Substitutions in a minibinder against a GTP cyclohydrolase 1 type 2 homolog

The target is a GTP cyclohydrolase 1 type 2 homolog from Lactobacillales.

Target sequence: MIISEMIAKTKALYKGGSYLGVTFDEKTTRDKVLYGQEWLNRPCTGIITTCWASVDVIKEAIHQGANLIITHEAIFWNHGDHREWLIDNQTYQAKKELLDKHQIVIWRNHDYVHSGMRQTDGSYVDGILHGFVKEMGWENAISDLTKYPIVFRFSEPKTLNQLTREMVEKLGIEGLRYVGKPDEPIKTLAIGLHALGNDNNLITLLNQEGIDALLLMEMVEFTVLEFVHDCLSVGRQKAIISPGHFSLEDPGMKHMVAYLKENLDFEGSIQHVPSGRMVSYQVVEDGK

Starting binder sequence: GIDWAYVFGIQEVAIDLAQTGMEIAAFGIGEEDFDAALQRFASLIEKNDPELAERLVSEARRILEKDRPDAAQLGQALLQEGSDLIDQVLRDAQ

In silico complex, binder last:
Amino acid sequence: MIISEMIAKTKALYKGGSYLGVTFDEKTTRDKVLYGQEWLNRPCTGIITTCWASVDVIKEAIHQGANLIITHEAIFWNHGDHREWLIDNQTYQAKKELLDKHQIVIWRNHDYVHSGMRQTDGSYVDGILHGFVKEMGWENAISDLTKYPIVFRFSEPKTLNQLTREMVEKLGIEGLRYVGKPDEPIKTLAIGLHALGNDNNLITLLNQEGIDALLLMEMVEFTVLEFVHDCLSVGRQKAIISPGHFSLEDPGMKHMVAYLKENLDFEGSIQHVPSGRMVSYQVVEDGK
Amino acid sequence: GIDWAYVFGIQEVAIDLAQTGMEIAAFGIGEEDFDAALQRFASLIEKNDPELAERLVSEARRILEKDRPDAAQLGQALLQEGSDLIDQVLRDAQ
Repeated sequence: MIISEMIAKTKALYKGGSYLGVTFDEKTTRDKVLYGQEWLNRPCTGIITTCWASVDVIKEAIHQGANLIITHEAIFWNHGDHREWLIDNQTYQAKKELLDKHQIVIWRNHDYVHSGMRQTDGSYVDGILHGFVKEMGWENAISDLTKYPIVFRFSEPKTLNQLTREMVEKLGIEGLRYVGKPDEPIKTLAIGLHALGNDNNLITLLNQEGIDALLLMEMVEFTVLEFVHDCLSVGRQKAIISPGHFSLEDPGMKHMVAYLKENLDFEGSIQHVPSGRMVSYQVVEDGK
Repeated sequence: GIDWAYVFGIQEVAIDLAQTGMEIAAFGIGEEDFDAALQRFASLIEKNDPELAERLVSEARRILEKDRPDAAQLGQALLQEGSDLIDQVLRDAQ
């Protein structure tokens, strides 16, 4: 099966058309071939799924003999993946050289995976959210993955310390950022998605009775973090947790592998290469 | 209650507009990306306010045809429009 047919078959596995009410089609989608347009007619030798196609991911694809990388995010450090401003950038040239030498195609799967992963009952769920829920083992804490806001309601409350440690372990990351008291009980955790510096919606969501904490892709000190600090100072127990944007999305690309294996008639390798760990944490422990 | 899918959808696309506007201003390319984001923004607004959706698309395209250096400012203005729409939803739920 040639790479262009593989991409087309992969698109057909998803609902398409829209997510969060935002419509898209082949003309307006962000899900373009980001690199290697000239190699689309080559036989596919293997598929790598990843959050973003870093140089390390490309090196692993080369090691495995895979020539198709499915990335969730852009690959050249800007929103539109424009590269004309990078012609003299040494890191760009090194990344380009690896891709060119090994004739690697990179295709973006962002809009399609969000538009809906088909379930056994014929319904569609956001494939990135589905992968996160499965990675955490939180299927029993949520009854409807299609209703916003997405709220996890644990059968037994978890302390903030327990919840954050569970996330660090299950996501396989070095740490995460949070605001809140470690002992406070968290029964309800709502997904807030982005905090981007105009965050009245997140404050409104977290302020609601019965929402104990937000799970966020970003942390913004001068909006939502200030709100939580003041909540704590006036005796309200609220919390914010962020493992990082890519750490939250990488499980969706990991669990895409099984979905592709079940639904693509492809005899080659399909593997996930993790790329969600974007930061390191300096921790000072007593006696070290 | 609050239509959180609409709130989050507006936020997502309004940010795309701000980012693609800055890329046009910085690189002189990406007008197709901006137009695609504008279409997605209009598709969300259209279900609640089709006249506003049409005006925003028409005015944004008119500005870009006449003055590409203003694309970053246009993107920021559309981001602010998204924020105002979200705030209206929050107010209406009170």

All structures and binding outcomes described here come from computation, not experiment.

Trial 1. Q39E places an acid in binder helix 2, where the glutamine rests against target T28. Introducing Q39E is predicted to leave binding intact. The glutamate only grazes T28, which suggests that this contact contributes little. The starting design remains the parent sequence, the best so far and the basis for the next trial.

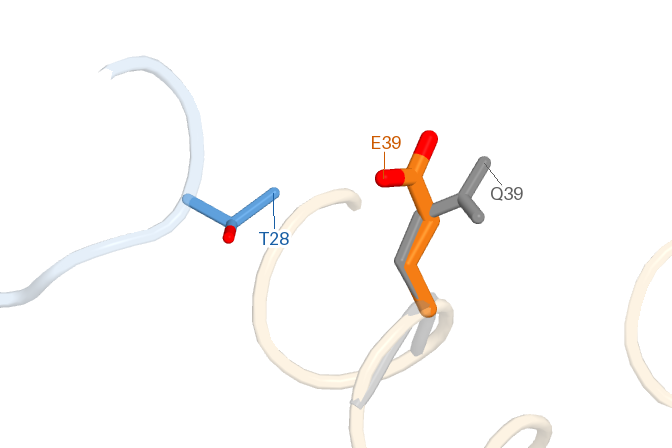
Q39E beside target T28, with the old side chain gray, the new one orange and target residues blue. Each close-up shows one of several predicted models, with close polar atoms joined by dashes; some don't hold up in repeat predictions, and the text doesn't count them.

Trial 2. I29E replaces a binder loop isoleucine that lies against target H82 and E84. The variant is modelled as neither stronger nor weaker than the parent sequence and is not kept. The glutamate still meets H82 but brings a like charge near E84, and binder S43 loses its contacts with target T23. A hydrophobic side chain appears dispensable here.

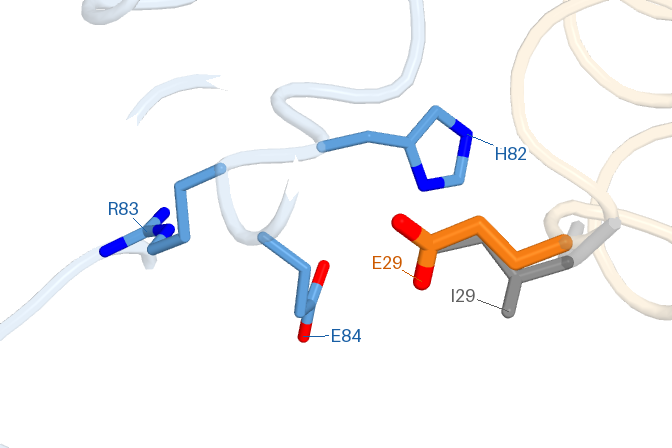
I29E with target H82, R83 and E84.

Trial 3. W4Q and A5M alter the start of binder helix 1, where W4 nestles among target Y148, P149, N201, T204 and L205, and A5 touches Y148. The predicted binding outcome is a large loss, and both are discarded. No reliable bound structure emerges. Removing the broad indole surface is a plausible cause, although the two substitutions are not separated.

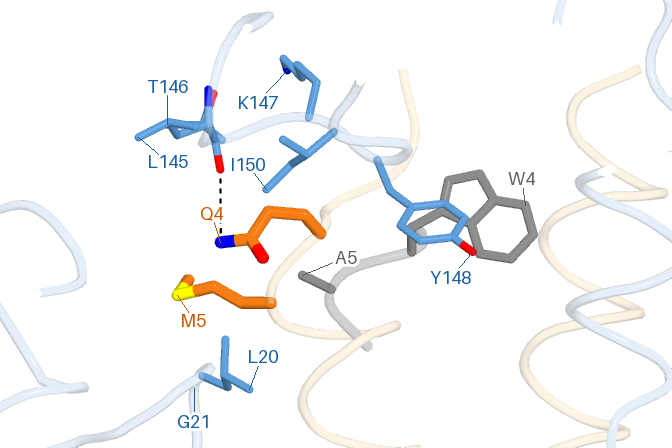
W4Q and A5M near target L20, G21, Y148 and neighboring residues.

Trial 4. A5K lengthens the binder side chain touching target Y148, while I29E again replaces the isoleucine beside target H82 and E84. Together, the changes increase the computed affinity, and both enter the parent sequence. K5 reaches target L20 while keeping Y148, E29 lies against H82 and E84, and binder E23 and F27 gain contact with target N78. Because I29E alone is neutral, the lysine probably supplies the gain, perhaps by spanning two target loops with its methylene groups.

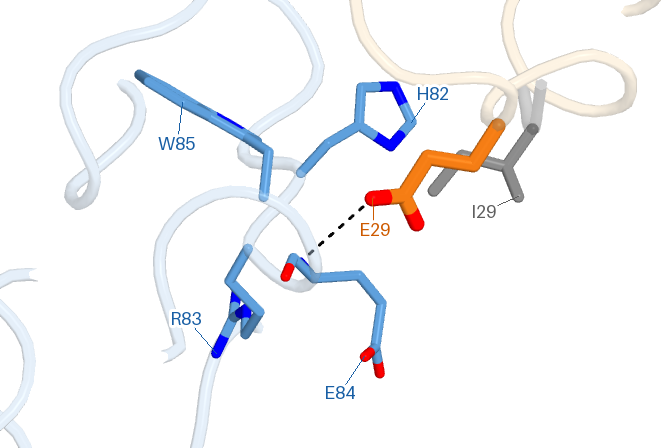
I29E, one of the paired substitutions, with target H82, R83, E84 and W85.

Trial 5. T20H enlarges a residue in binder helix 1 that scarcely reaches target H79. The expected effect on affinity is beneficial, and T20H is carried forward. The new histidine sits against H79, so its ring likely fills space that the short threonine leaves open.

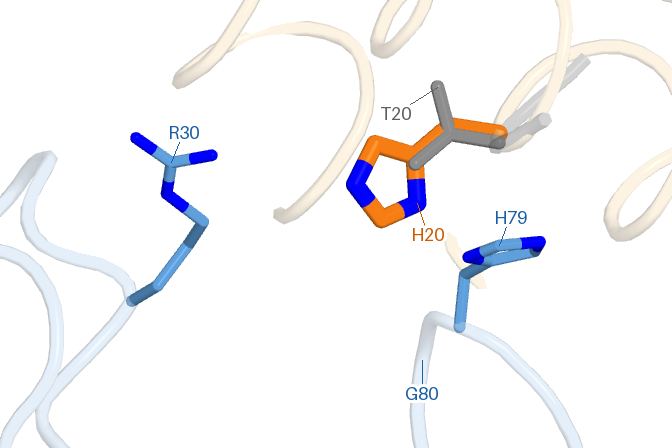
T20H with target R30, H79 and G80.

Trial 6. F27Q removes a ring in binder helix 1 that contacts target N78, H82 and W85, and Q39E replaces the glutamine on target T28. Predicted affinity is retained, and the parent sequence stays as it is. Q27 keeps only W85, E39 still meets T28, and binder E23 moves off H82. The aromatic ring seems unnecessary, despite its aromatic neighbors.

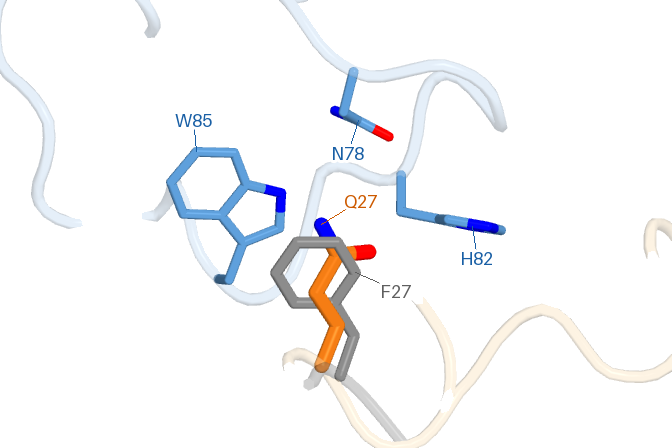
F27Q with target N78, H82 and W85.

Trial 7. W4N, H20S and A36W change the binder tryptophan lodged between target Y148 and L205, the histidine on target H79, and a helix 2 alanine on target T28. Introducing them is predicted to lower binding sharply, and none is kept. The binder shifts, with N4 forming a backbone hydrogen bond to target T146 and leaving the target helix that carries N201, T204 and L205. S20 hardly reaches H79, while W36 stays on T28. Loss of the W4 anchor would fit trial 3, but all three substitutions may contribute.

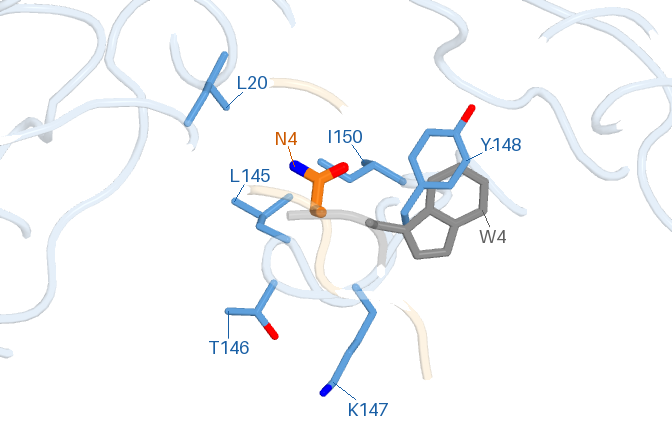
W4N near target T146, K147, Y148 and I150, with the old binder overlaid on the new pose.

Trial 8. E54D shortens an acid in binder helix 3 that has no persistent target contact. The variant is computed to bind about as well as the parent sequence and is set aside. The aspartate also stays off the interface, which probably explains the tolerance.

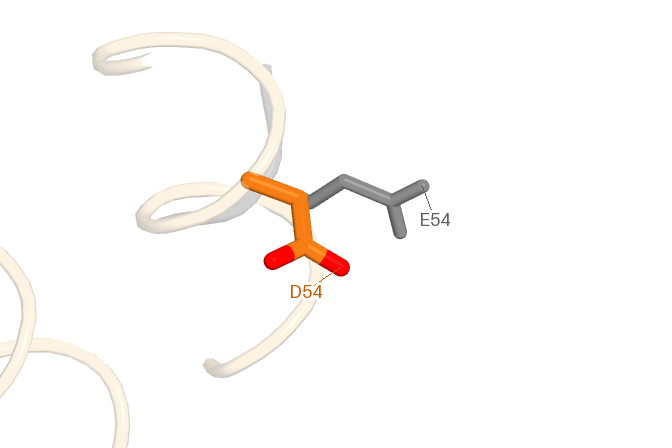
E54D, with no target residue near enough to show.

Trial 9. Q11M, E23K and D87L replace three polar binder residues. Q11 touches target L196, E23 lies against target N78, H79 and H82 and hydrogen bonds to the H79 and G80 backbone, and D87 in helix 4 hydrogen bonds to target N200. Relative to the parent sequence, the predicted outcome is a heavy loss, and the set is dropped. The binder cannot be placed with confidence. Lysine cannot accept backbone hydrogen bonds and leucine cannot replace the bond to N200, but individual effects remain unresolved.

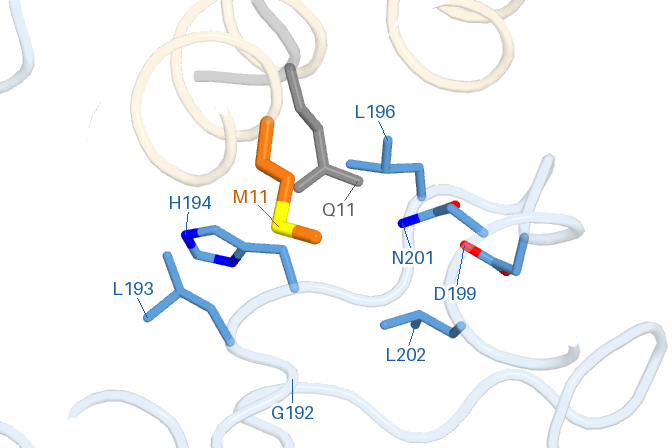
Q11M amid target G192, L193, H194, L196 and nearby residues.

Trial 10. L44F and L90Q replace binder leucines in helix 2, against target G21, and helix 4, against target N200, N201 and T204. The pair greatly decreases modelled affinity and is rejected. F44 touches target G21 and V22, while Q90 keeps N201, hydrogen bonds to T204 and leaves N200. Binder S43 and S83 lose hydrogen bonds to target T23 and N198, respectively. Added bulk at one site or added polarity at the other may unsettle these neighbors.

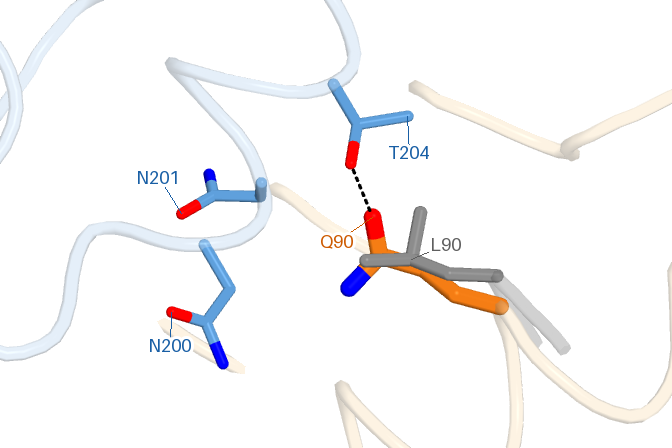
L90Q with target N200, N201 and T204.

Trial 11. D16P, E23R and E29H remove three binder acids: D16 forms a salt bridge with target R30, E23 holds the backbone of target H79 and G80, and E29 touches target H82 near E84. The expected effect on affinity is detrimental, so the parent sequence stands. P16 and H29 only brush the target, and R23 retains just H82. The lost salt bridge and hydrogen bonds could each matter, as could proline strain in helix 1.

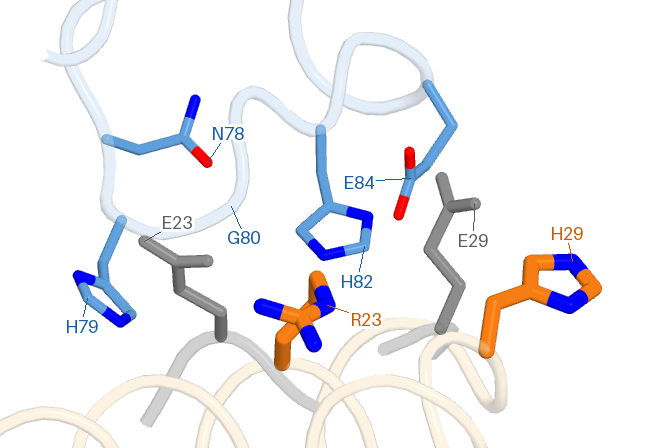
E23R and E29H with target N78, H79, G80, H82 and E84.

Trial 12. E29Q, R40E and L90F alter the binder glutamate on target H82, the helix 2 arginine that touches target V22 and bonds to the T28 backbone, and the leucine on target N200, N201 and T204. Predicted affinity is greatly diminished, and none is retained. Q29 gains a hydrogen bond to target E84 and F90 keeps the leucine's partners, but E40 loses the T28 bond, and binder Q39 and S43 disengage from target T28 and T23. Arginine's hydrogen bond may matter more than relieving its repulsion with target R30, although R40E is not isolated.

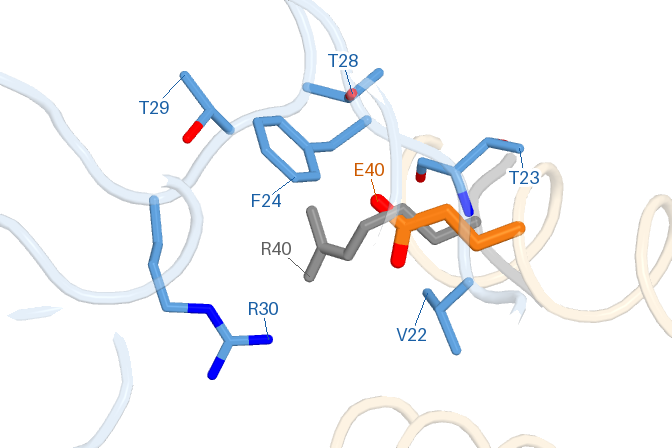
R40E with target V22, T23, F24, T28, T29 and R30.

Trial 13. E23Q neutralizes the binder acid bonded to the backbone of target H79 and G80, and I86H replaces a helix 4 residue that skims target N201. Introducing both is predicted to lower binding greatly, and they are discarded. H86 settles against target N200 and N201, but Q23 loses the backbone bonds and touches only target H82. Together with trials 9 and 11, this suggests that the target loop prefers a carboxylate, though E23 is never changed alone.

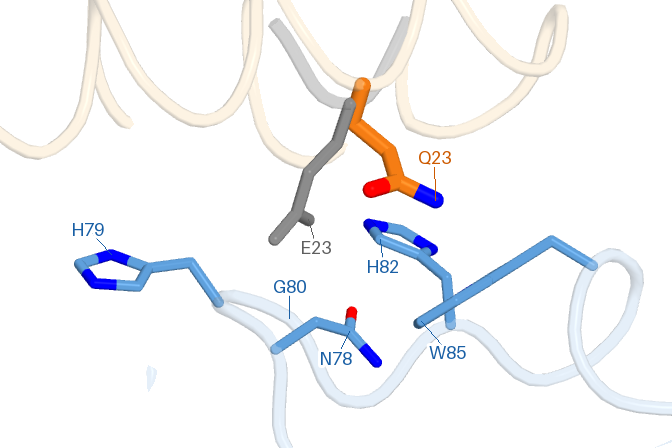
E23Q with target N78, H79, G80, H82 and W85.

Trial 14. D3N, F27Q and D67Y replace the binder phenylalanine on target N78, H82 and W85 and two aspartates, in the opening loop and helix 3, that lack stable target contacts. The variant is modelled as a much stronger binder and becomes the parent sequence. Q27 touches H82 and W85, while N3 and Y67 remain unengaged. Binder Q11 gains a bond to the target G192 backbone and contact with H194, binder F8 trades target L20 for P149, and binder S83 loses its bond to target N198. These contacts do not clearly explain so large a gain, and no single substitution can be credited.

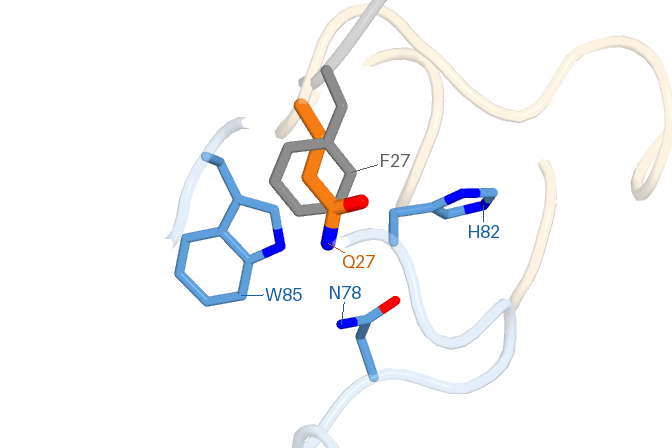
F27Q, one of three substitutions, beside target N78, H82 and W85.

Trial 15. R40N shortens the binder arginine that lies along target V22 and R30 and bonds to the T28 backbone. The predicted binding outcome is a loss, so R40 stays. N40 still touches V22 and hydrogen bonds to T28, but no longer to its backbone, and binder Q11 loses its bond to target G192. As in trial 12, arginine's reach to that backbone appears to outweigh the nearby like charge.

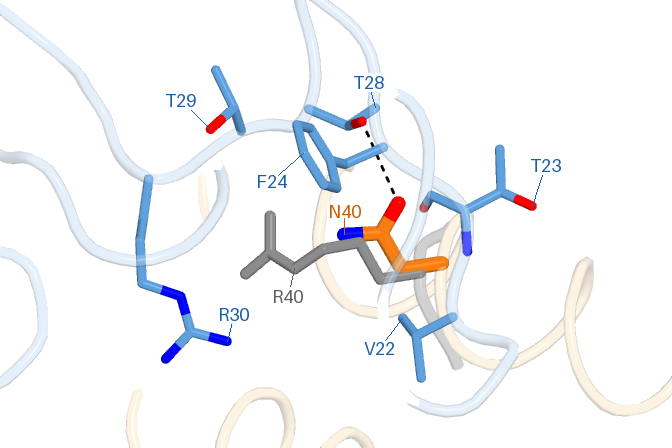
R40N with target V22, T23, F24, T28, T29 and R30.

Trial 16. Q19E adds charge to a residue in binder helix 1 that touches and hydrogen bonds to target H79. The change does not appreciably alter computed affinity and is not adopted. Glutamate preserves both interactions, suggesting that either an amide or a carboxylate can partner this histidine.

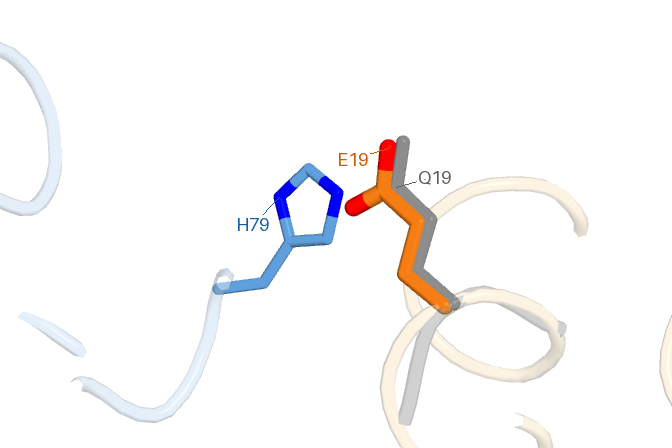
Q19E beside target H79.

Trial 17. K5F puts an aromatic ring where the binder lysine spans target L20 and Y148. The expected effect on affinity is strongly detrimental, and K5 is kept. F5 touches only L20, while binder W4 leaves target P149, N201 and T204 for T146 and K147. The rigid ring probably dislodges the neighboring tryptophan, which the flexible lysine accommodates.

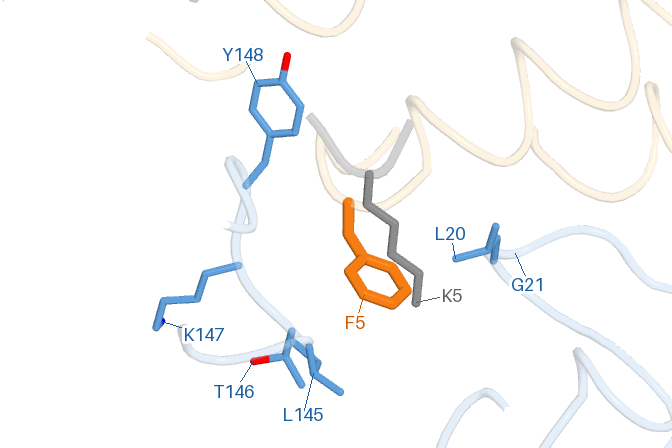
K5F with target L20, G21, L145, T146, K147 and Y148.

The best design comes from trial 14. It carries D3N, A5K, T20H, F27Q, I29E and D67Y, has a confidently modelled interface, and is predicted to bind far better than the starting design.

Final binder sequence: GINWKYVFGIQEVAIDLAQHGMEIAAQGEGEEDFDAALQRFASLIEKNDPELAERLVSEARRILEKYRPDAAQLGQALLQEGSDLIDQVLRDAQ

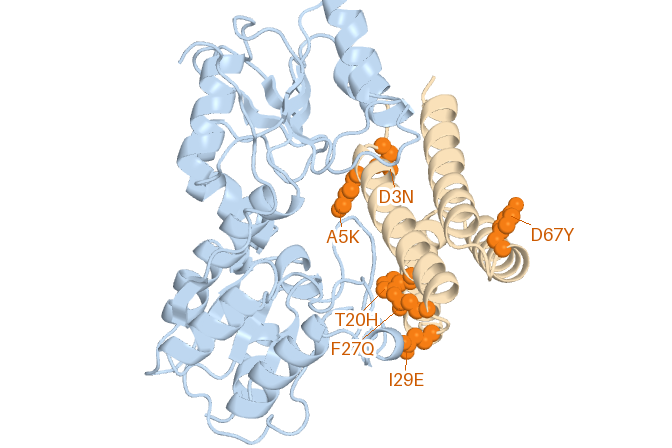
The final complex, with the target pale blue, the binder pale orange and side chains that differ from the start as orange spheres.

The predictions favor an interface carried mainly by binder helix 1. At one end, they favor tryptophan at position 4, seated between target Y148 and the N201 to L205 helix, with a long, flexible side chain such as lysine at 5. Further along, they favor histidine at 20 against target H79 and, on evidence from combined substitutions, acids at 16 and 23 for target R30 and the H79 and G80 backbone. Binder F8 on target Y148 and L193, Q11 on target L196 and E12 on target R30 complete this face, though none is tested alone.

On the flanking helices, the models prefer arginine at binder position 40 to reach the target T28 backbone and, less certainly, leucines at 44 and 90 and a hydrogen bond acceptor at 87. Binder positions 19, 29 and 39 tolerate glutamate, and 27 tolerates glutamine. The predictions argue against shrinking binder W4, placing phenylalanine at 5, shortening R40 or removing the E23 carboxylate.